# Design review: a minibinder against the Bola-like protein from Triparma

The target was the Bola-like protein from Triparma.

Target sequence: MFGLSRAVTRCATATPSLLRFFSAEEKMRDAILSGFSEDTFVEVKDISGGCGSMYAIEVESLDFKGVSKVKQSRMVNDLIKKEIGEMHGLTLKTRVPK

Starting binder: QSPLEIFYALALKAAREAKSNEELLRIALKYVRENLPDKDIVGLEVEEVPGMPVVILALYYREKGKTGDEQVEVMIVRLPQ

Predicted starting complex, target first:
């Protein structure tokens, strides 16, 4: 007896949208947010045409106050080390809210 | 292509050619000056991330012919293994 249709049906009907809700962009955004204060803004975009090899990231946080640009960048890098290991690189803008 | 995308592509190219951070800085600065002639390049910083094959690059620049504030663009570039 072939039970393959039941397994395929459950995968196809139950989870297709859920399998896609954790993009690399969203994972990185969530990882960065988790390491900064609640007032932090994060934006992550794939700028390699969807290839996942290059990203543009913006982070606005009070936690950057009094911190050099390189150190601010190090703080972000430390939160997404796993993801950085899978890409070629990223551009980063960091700022302190007004 | 935006100046930031140009800087990123040039930084990646420099990272593949360089054998030290000092050489990476020199090559990247050369490429940026050649390919962003509308910017006055103030400086370029590089820092290694301990335990990772990546460097953090910060490009400091101004628009040519302007008296505006210094701008900075930061990139994190994975080094070839």
């Amino acid at each position: 007896m072939f039970g393959l249709s039941r397994a395929v049906t459950r995968c196809a009907t139950a989870t297709p949208s859920l399998l896609r809700f954790f993009s690399a962009e969203e994972k990185m955004r969530d990882a960065i947010l988790s390491g900064f204060s609640e007032d932090t803004f994060v934006e992550v975009k794939d700028i390699s045409g969807g290839c996942g090899s290059m990203y543009a990231i913006e982070v606005e946080s009070l936690d950057f106050k009094g911190v050099s640009k390189v150190k601010q960048s190090r703080m972000v890098n430390d939160l997404i080390k796993k993801e950085i290991g899978e890409m070629h690189g990223l551009t980063l803008k960091t700022r302190v809210p007004k | 292509q935006s100046p930031l995308e140009i800087f990123y592509a040039l930084a990646l190219k420099a990272a593949r050619e360089a054998k030290s951070n000092e050489e990476l800085l020199r090559i990247a600065l050369k490429y940026v000056r050649e390919n962003l002639p509308d910017k006055d390049i103030v400086g370029l910083e590089v820092e290694e991330v301990p335990g990772m094959p990546v460097v953090i690059l910060a490009l400091y620049y101004r628009e040519k012919g302007k008296t505006g504030d210094e701008q900075v663009e930061v990139m994190i570039v994975r080094l070839p293994q």

Nothing was measured experimentally; all structures and binding effects were computed predictions.

## 1. R78→I

Binder R78, on the third strand, lay against target G85, hydrogen-bonded to the backbone of M87 and paired its own backbone with H88. The R78→I candidate was predicted to bind less avidly than the starting design. It could not be placed reliably on the target, so its contacts were unknown. A short, nonpolar isoleucine probably suited this loop's exposed backbone less well than a long hydrogen-bond donor.

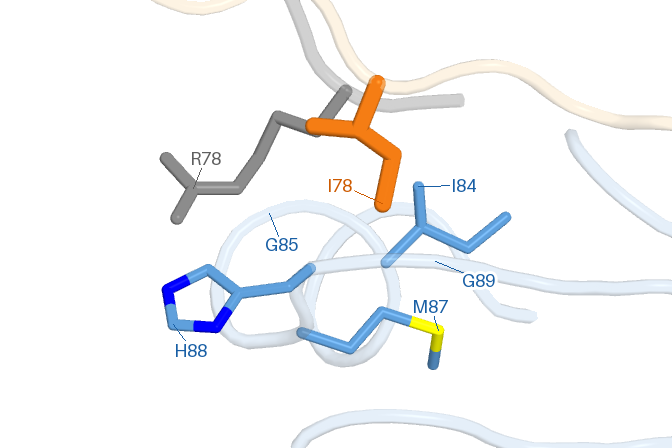
R78→I near target I84, G85, M87, H88 and G89, with the old side chain gray, the new one orange and target residues blue. Throughout, dashed lines are the polar contacts of just the one model drawn; the text counts only contacts that most of the models share.

## 2. V74→T

Binder V74, also on the third strand, met target L92 through both packing and a backbone hydrogen bond. Applied to the starting design, V74→T disfavored predicted binding. Threonine kept the backbone bond and added a hydrogen bond to target S73, but the L92 packing disappeared, and binder V49 left target R74 and N77. The new polar contact apparently did not repay the lost packing.

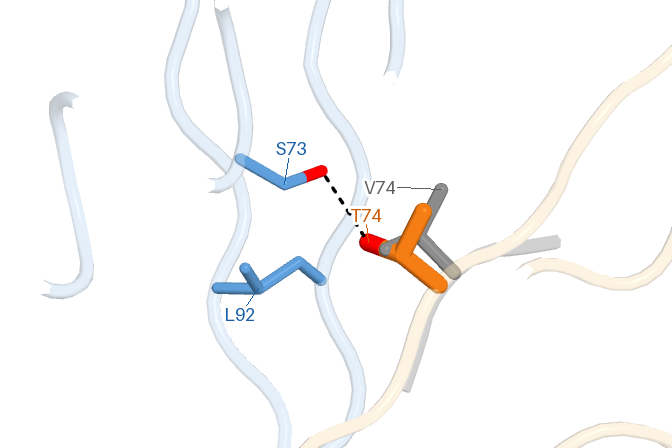
V74→T beside target S73 and L92.

## 3. L4→N and E45→I

Binder L4, in the first helix, only grazed target T91, while E45, on the first strand, rested on target V70. Judged against the starting design, this candidate's modelled hold was neither firmer nor looser, and neither edit was kept. N4 brushed target T91 and K93, I45 still covered V70, and binder V49 lost target R74. The V70 contact seemed not to need a charge at position 45.

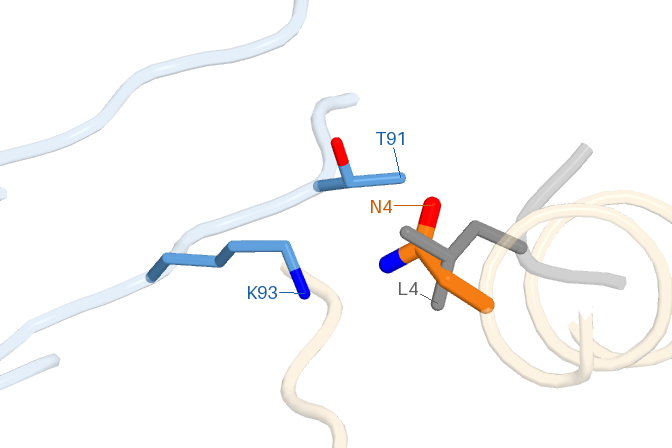
L4→N beside target T91 and K93.

## 4. M75→L

Binder M75, on the third strand, sat against target T91. The M75→L candidate was expected to bind about as well as the starting design and was not carried forward. Leucine made the same contact, suggesting that either medium-sized hydrophobic side chain could cover this part of the target's strand.

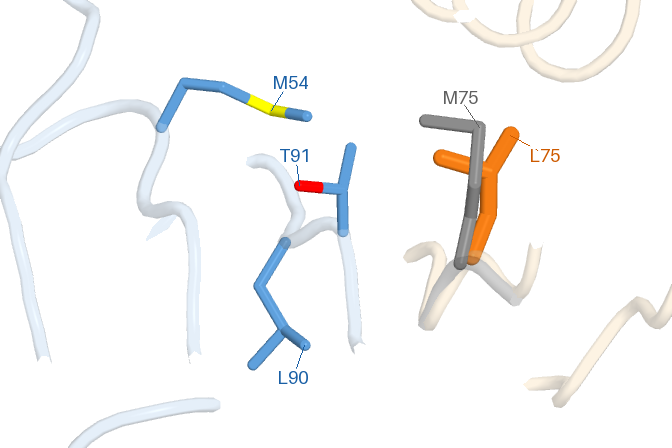
M75→L with target M54, L90 and T91.

## 5. I76→N

Binder I76, on the third strand, nestled among target N77, I84 and L90 and shared a backbone hydrogen bond with L90. In the starting design, I76→N was computed to disfavor binding. Asparagine kept both L90 contacts and hydrogen-bonded to target N77, but no longer reached I84. The binder shifted, losing its V49 packing and the backbone bond from R78 to target H88. An amide was probably a poor substitute in this largely hydrophobic site.

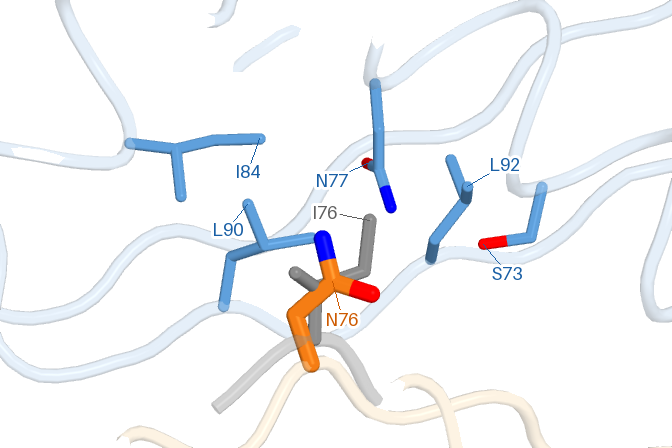
I76→N among target S73, N77, I84, L90 and L92.

## 6. Y60→I and V74→I

Binder Y60, on the second strand, skimmed target K69, while V74 packed and paired with target L92. With both edits, the predicted hold was neither firmer nor looser than that of the starting design, which stayed in place.

The binder settled differently. I60 grazed target V70, and I74 contacted target L90 and L92, its backbone now bonded to L90. Binder V72 took over the pairing with L92, and L4 reached target M54. Binder V49 lost its packing, while E47 left target V70 and approached the like-charged D78. These gains and losses may have cancelled.

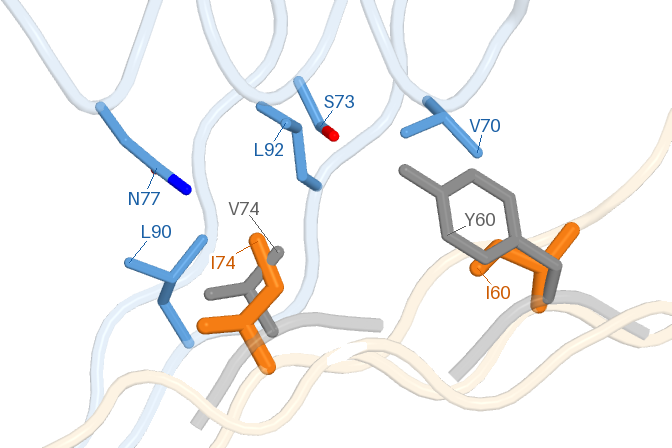
V74→I and Y60→I, with the old binder laid onto the new pose, near target V70, S73, N77, L90 and L92.

## 7. P50→L

Binder P50, in the loop after the first strand, leaned on target R74. The P50→L candidate was predicted to bind less avidly than the starting design, and no dependable bound arrangement emerged. Proline restricts the backbone, so its removal may have loosened the loop facing the target's helix.

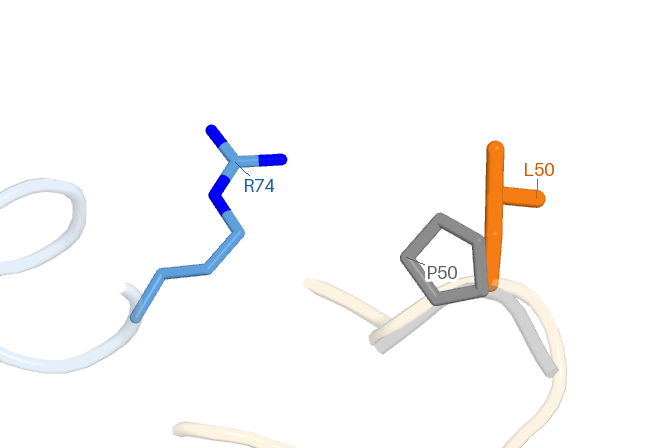
P50→L beside target R74.

## 8. L4→F and I76→V

Binder L4 lay at the edge of target T91, and I76 filled the space by target N77, I84 and L90. Applied to the starting design, the pair disfavored modelled binding. The binder's placement was too uncertain to read contacts. Valine may have underfilled the hydrophobic site, or phenylalanine may have crowded the target's strand; the effects could not be separated.

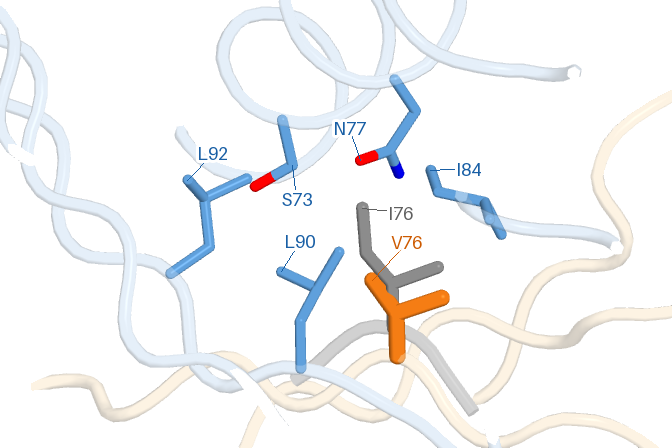
I76→V among target S73, N77, I84, L90 and L92.

## 9. L4→I and M52→Q

Binder L4 hardly reached target T91, and loop residue M52 lay across target K81 and I84. Judged against the starting design, this candidate's predicted hold was firmer, making it the best design so far.

I4 now packed against target T91. Q52 stayed on target K81 and traded the I84 contact for a hydrogen bond to N77. Binder V49 lost target N77, and P50 lost target R74. A closer fit from the branched isoleucine and an amide partner for the polar helix surface were both plausible contributors, but neither edit was tested alone.

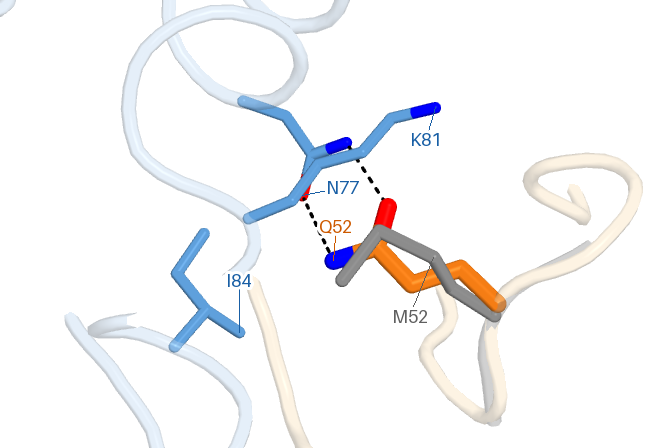
M52→Q with target N77, K81 and I84.

## 10. V49→M and R78→F

Binder loop residue V49 touched target R74, while R78 engaged target G85, M87 and H88. The candidate was expected to bind far less avidly than the best design so far. Its position on the target was unresolved. Phenylalanine, like the earlier isoleucine, offered no side-chain hydrogen bond to the target's loop, a likely cost, although the longer residue at 49 could also have interfered.

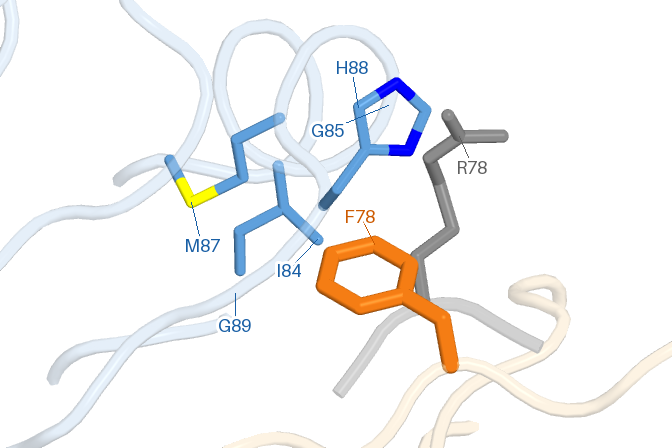
R78→F near target I84, G85, M87, H88 and G89.

## 11. Q52→L and R78→E

Binder Q52 hydrogen-bonded to target N77 and rested on K81; R78 held the target's backbone at M87 and H88. Applied to the best design so far, these edits strongly disfavored predicted binding. No trustworthy complex was obtained. Leucine could not reproduce the amide's hydrogen bond, and glutamate was probably a poor partner for backbone carbonyl oxygens, so either edit may have hurt.

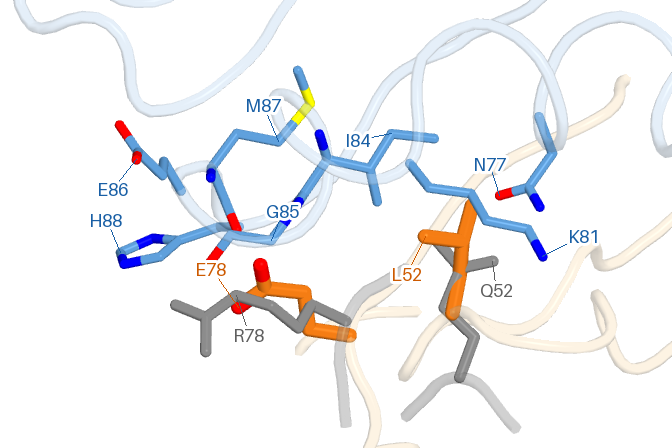
R78→E and Q52→L, laid onto the earlier design's pose, near target N77, K81 and I84 through H88.

## 12. L25→H and I27→L

Binder L25 and I27, in the second helix, had no consistent contact with the target. Against the best design so far, this candidate's computed hold was firmer, and both edits were carried forward. H25 and L27 made no lasting contact either, so the interface did not explain the gain. An effect on the binder's own fold was possible.

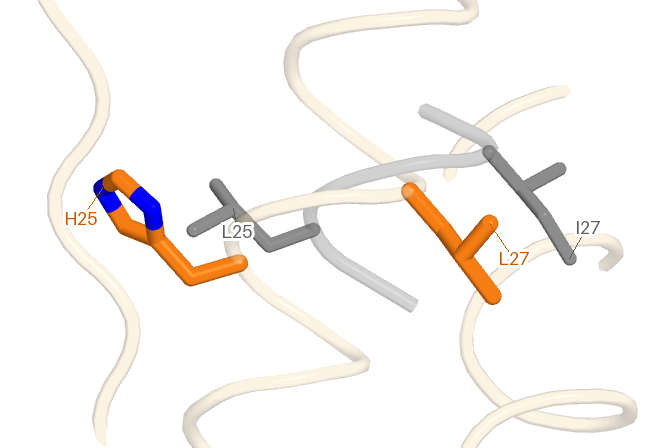
L25→H and I27→L, with no target residue close enough to draw.

## 13. Q52→M and M75→F

Binder Q52 spanned target N77 and K81, and M75 covered target T91. The candidate was predicted to bind much less avidly than the best design so far. M52 kept K81 but lacked the N77 hydrogen bond, while F75 stayed on T91. Binder Y8 gained packing and a hydrogen bond at target G89, but V49 left target R74 and R78 lost its bond to target M87. The missing hydrogen bonds or the bulkier ring at 75 may have been responsible.

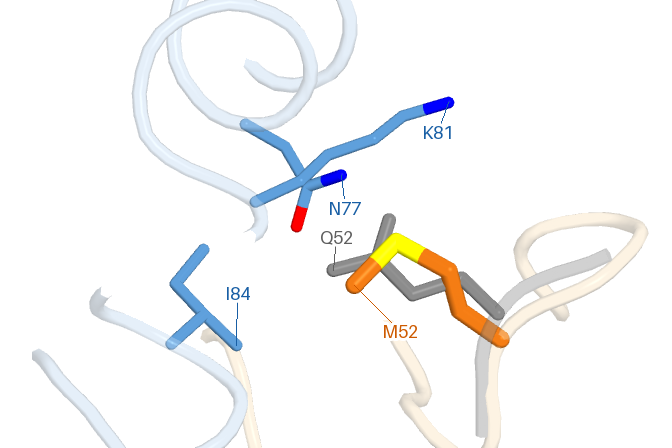
Q52→M with target N77, K81 and I84.

## 14. Y8→T

Binder Y8, in the first helix, pressed against target M54. Applied to the best design so far, Y8→T strongly favored predicted binding and was kept. Threonine only brushed target M54 and T91, and binder M75 lost its packing against T91. No added packing or hydrogen bond accounted for so large a gain. One possibility was that the tyrosine ring had hindered the helix from settling beside the target's sheet.

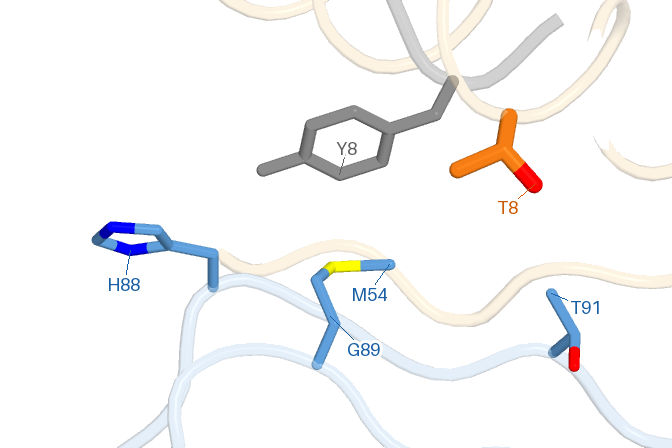
Y8→T near target M54, H88, G89 and T91.

## 15. Q52→E and I76→Y

Binder Q52 contacted target N77 and K81, while I76 now packed against target N77 and L90, retaining its backbone bond to L90. Judged against the best design so far, the modelled hold was far looser. The candidate had no well-defined bound position. Tyrosine may have been too large for the space between the target's helix and strand, and glutamate put a negative charge near target D78, another possible cost.

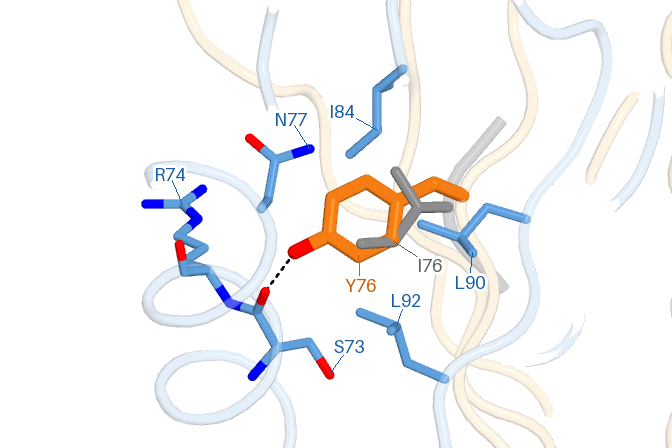
I76→Y among target S73, R74, N77, I84, L90 and L92.

## 16. I56→W and R78→Q

Binder I56, on the second strand, lay against target S73 and R74. R78 rested on target G85 and hydrogen-bonded to the backbone at G85, M87 and H88. The candidate was expected to bind far less avidly than the best design so far.

Q78 kept those hydrogen bonds but not the packing. The binder shifted, placing W56 against target N77, I80, K81 and L90. Binder E45 and E47 left target V70 for salt bridges with R74 and K81 respectively, E47 neared the like-charged target D78, and V49 lost target R74. The tryptophan's bulk plausibly drove the shift, though it was not tested alone.

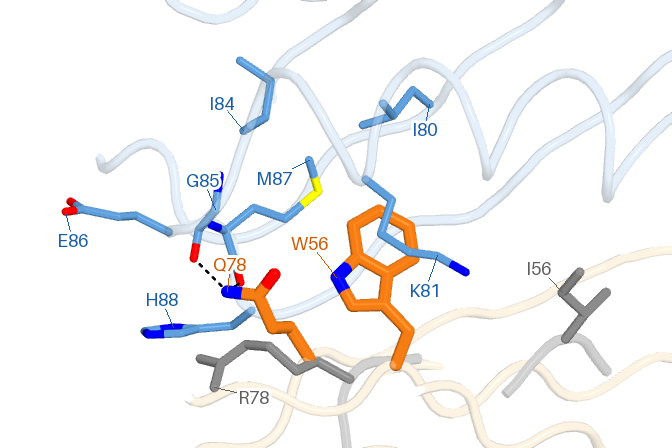
R78→Q and I56→W with target I80, K81 and I84 through H88.

## 17. E47→K and Q52→F

Binder E47, on the first strand, touched target V70; its initial salt bridge with target R74 was no longer seen. Binder Q52 still bonded to target N77 and leaned on K81. In the best design so far, these edits were computed to disfavor binding strongly. K47 stayed on V70, and F52 covered target K81 and I84 without the N77 hydrogen bond. Losing that bond, or bringing a positive charge toward target R74, could have explained the drop.

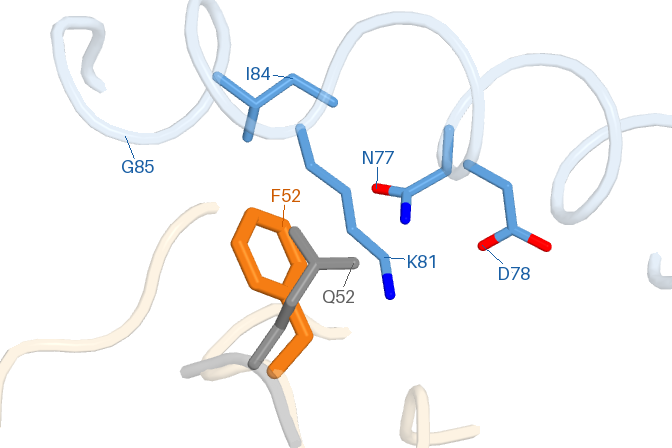
Q52→F near target N77, D78, K81, I84 and G85.

## The final design and what the target wants

Candidate 14 was the best overall, carrying L4→I, Y8→T, L25→H, I27→L and M52→Q. It was predicted to bind far better than the start, with a confidently modelled interface.

Final binder: QSPIEIFTALALKAAREAKSNEELHRLALKYVRENLPDKDIVGLEVEEVPGQPVVILALYYREKGKTGDEQVEVMIVRLPQ

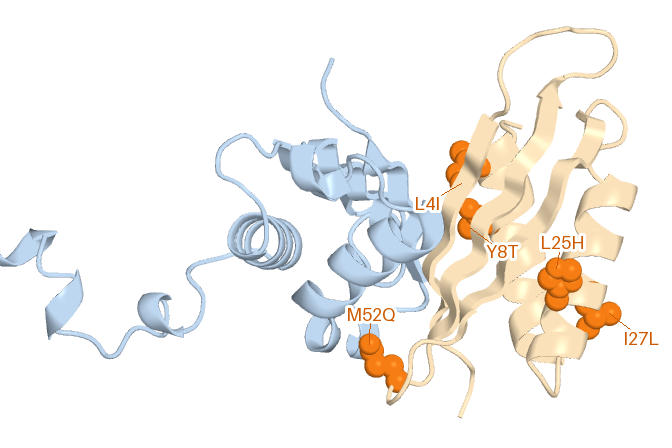
The final complex, with the target pale blue, the binder pale orange and side chains that differ from the start as orange spheres.

The predictions favored a binder strand paired with the target's strand edge, with backbone bonds from binder V74, I76 and R78 to target L92, L90 and H88. Position 74 suited a branched hydrophobic residue over threonine. At 76, isoleucine beat asparagine, and candidates carrying valine or tyrosine alongside other edits also fell behind. Every candidate that replaced R78 fared worse, pointing to a long hydrogen-bond donor for the target's loop. Binder V72 on target K69 and the salt bridge from E73 to target K93 extended this strand's contacts but were never varied.

Along the target's helix, the favored design placed binder E45 and E47 on V70, V49 and I56 on R74, and a glutamine at 52 to hydrogen-bond with N77. Every replacement of Q52 came with a large predicted loss, though always with a second edit. In the binder's first helix, the predictions favored a small threonine over tyrosine at 8 and, less certainly, isoleucine at 4 against target T91.

The predictions argued against removing P50, making 74 or 76 polar, or adding aromatic bulk at the interface: every candidate with a new phenylalanine, tyrosine or tryptophan lost ground, although none isolated that edit.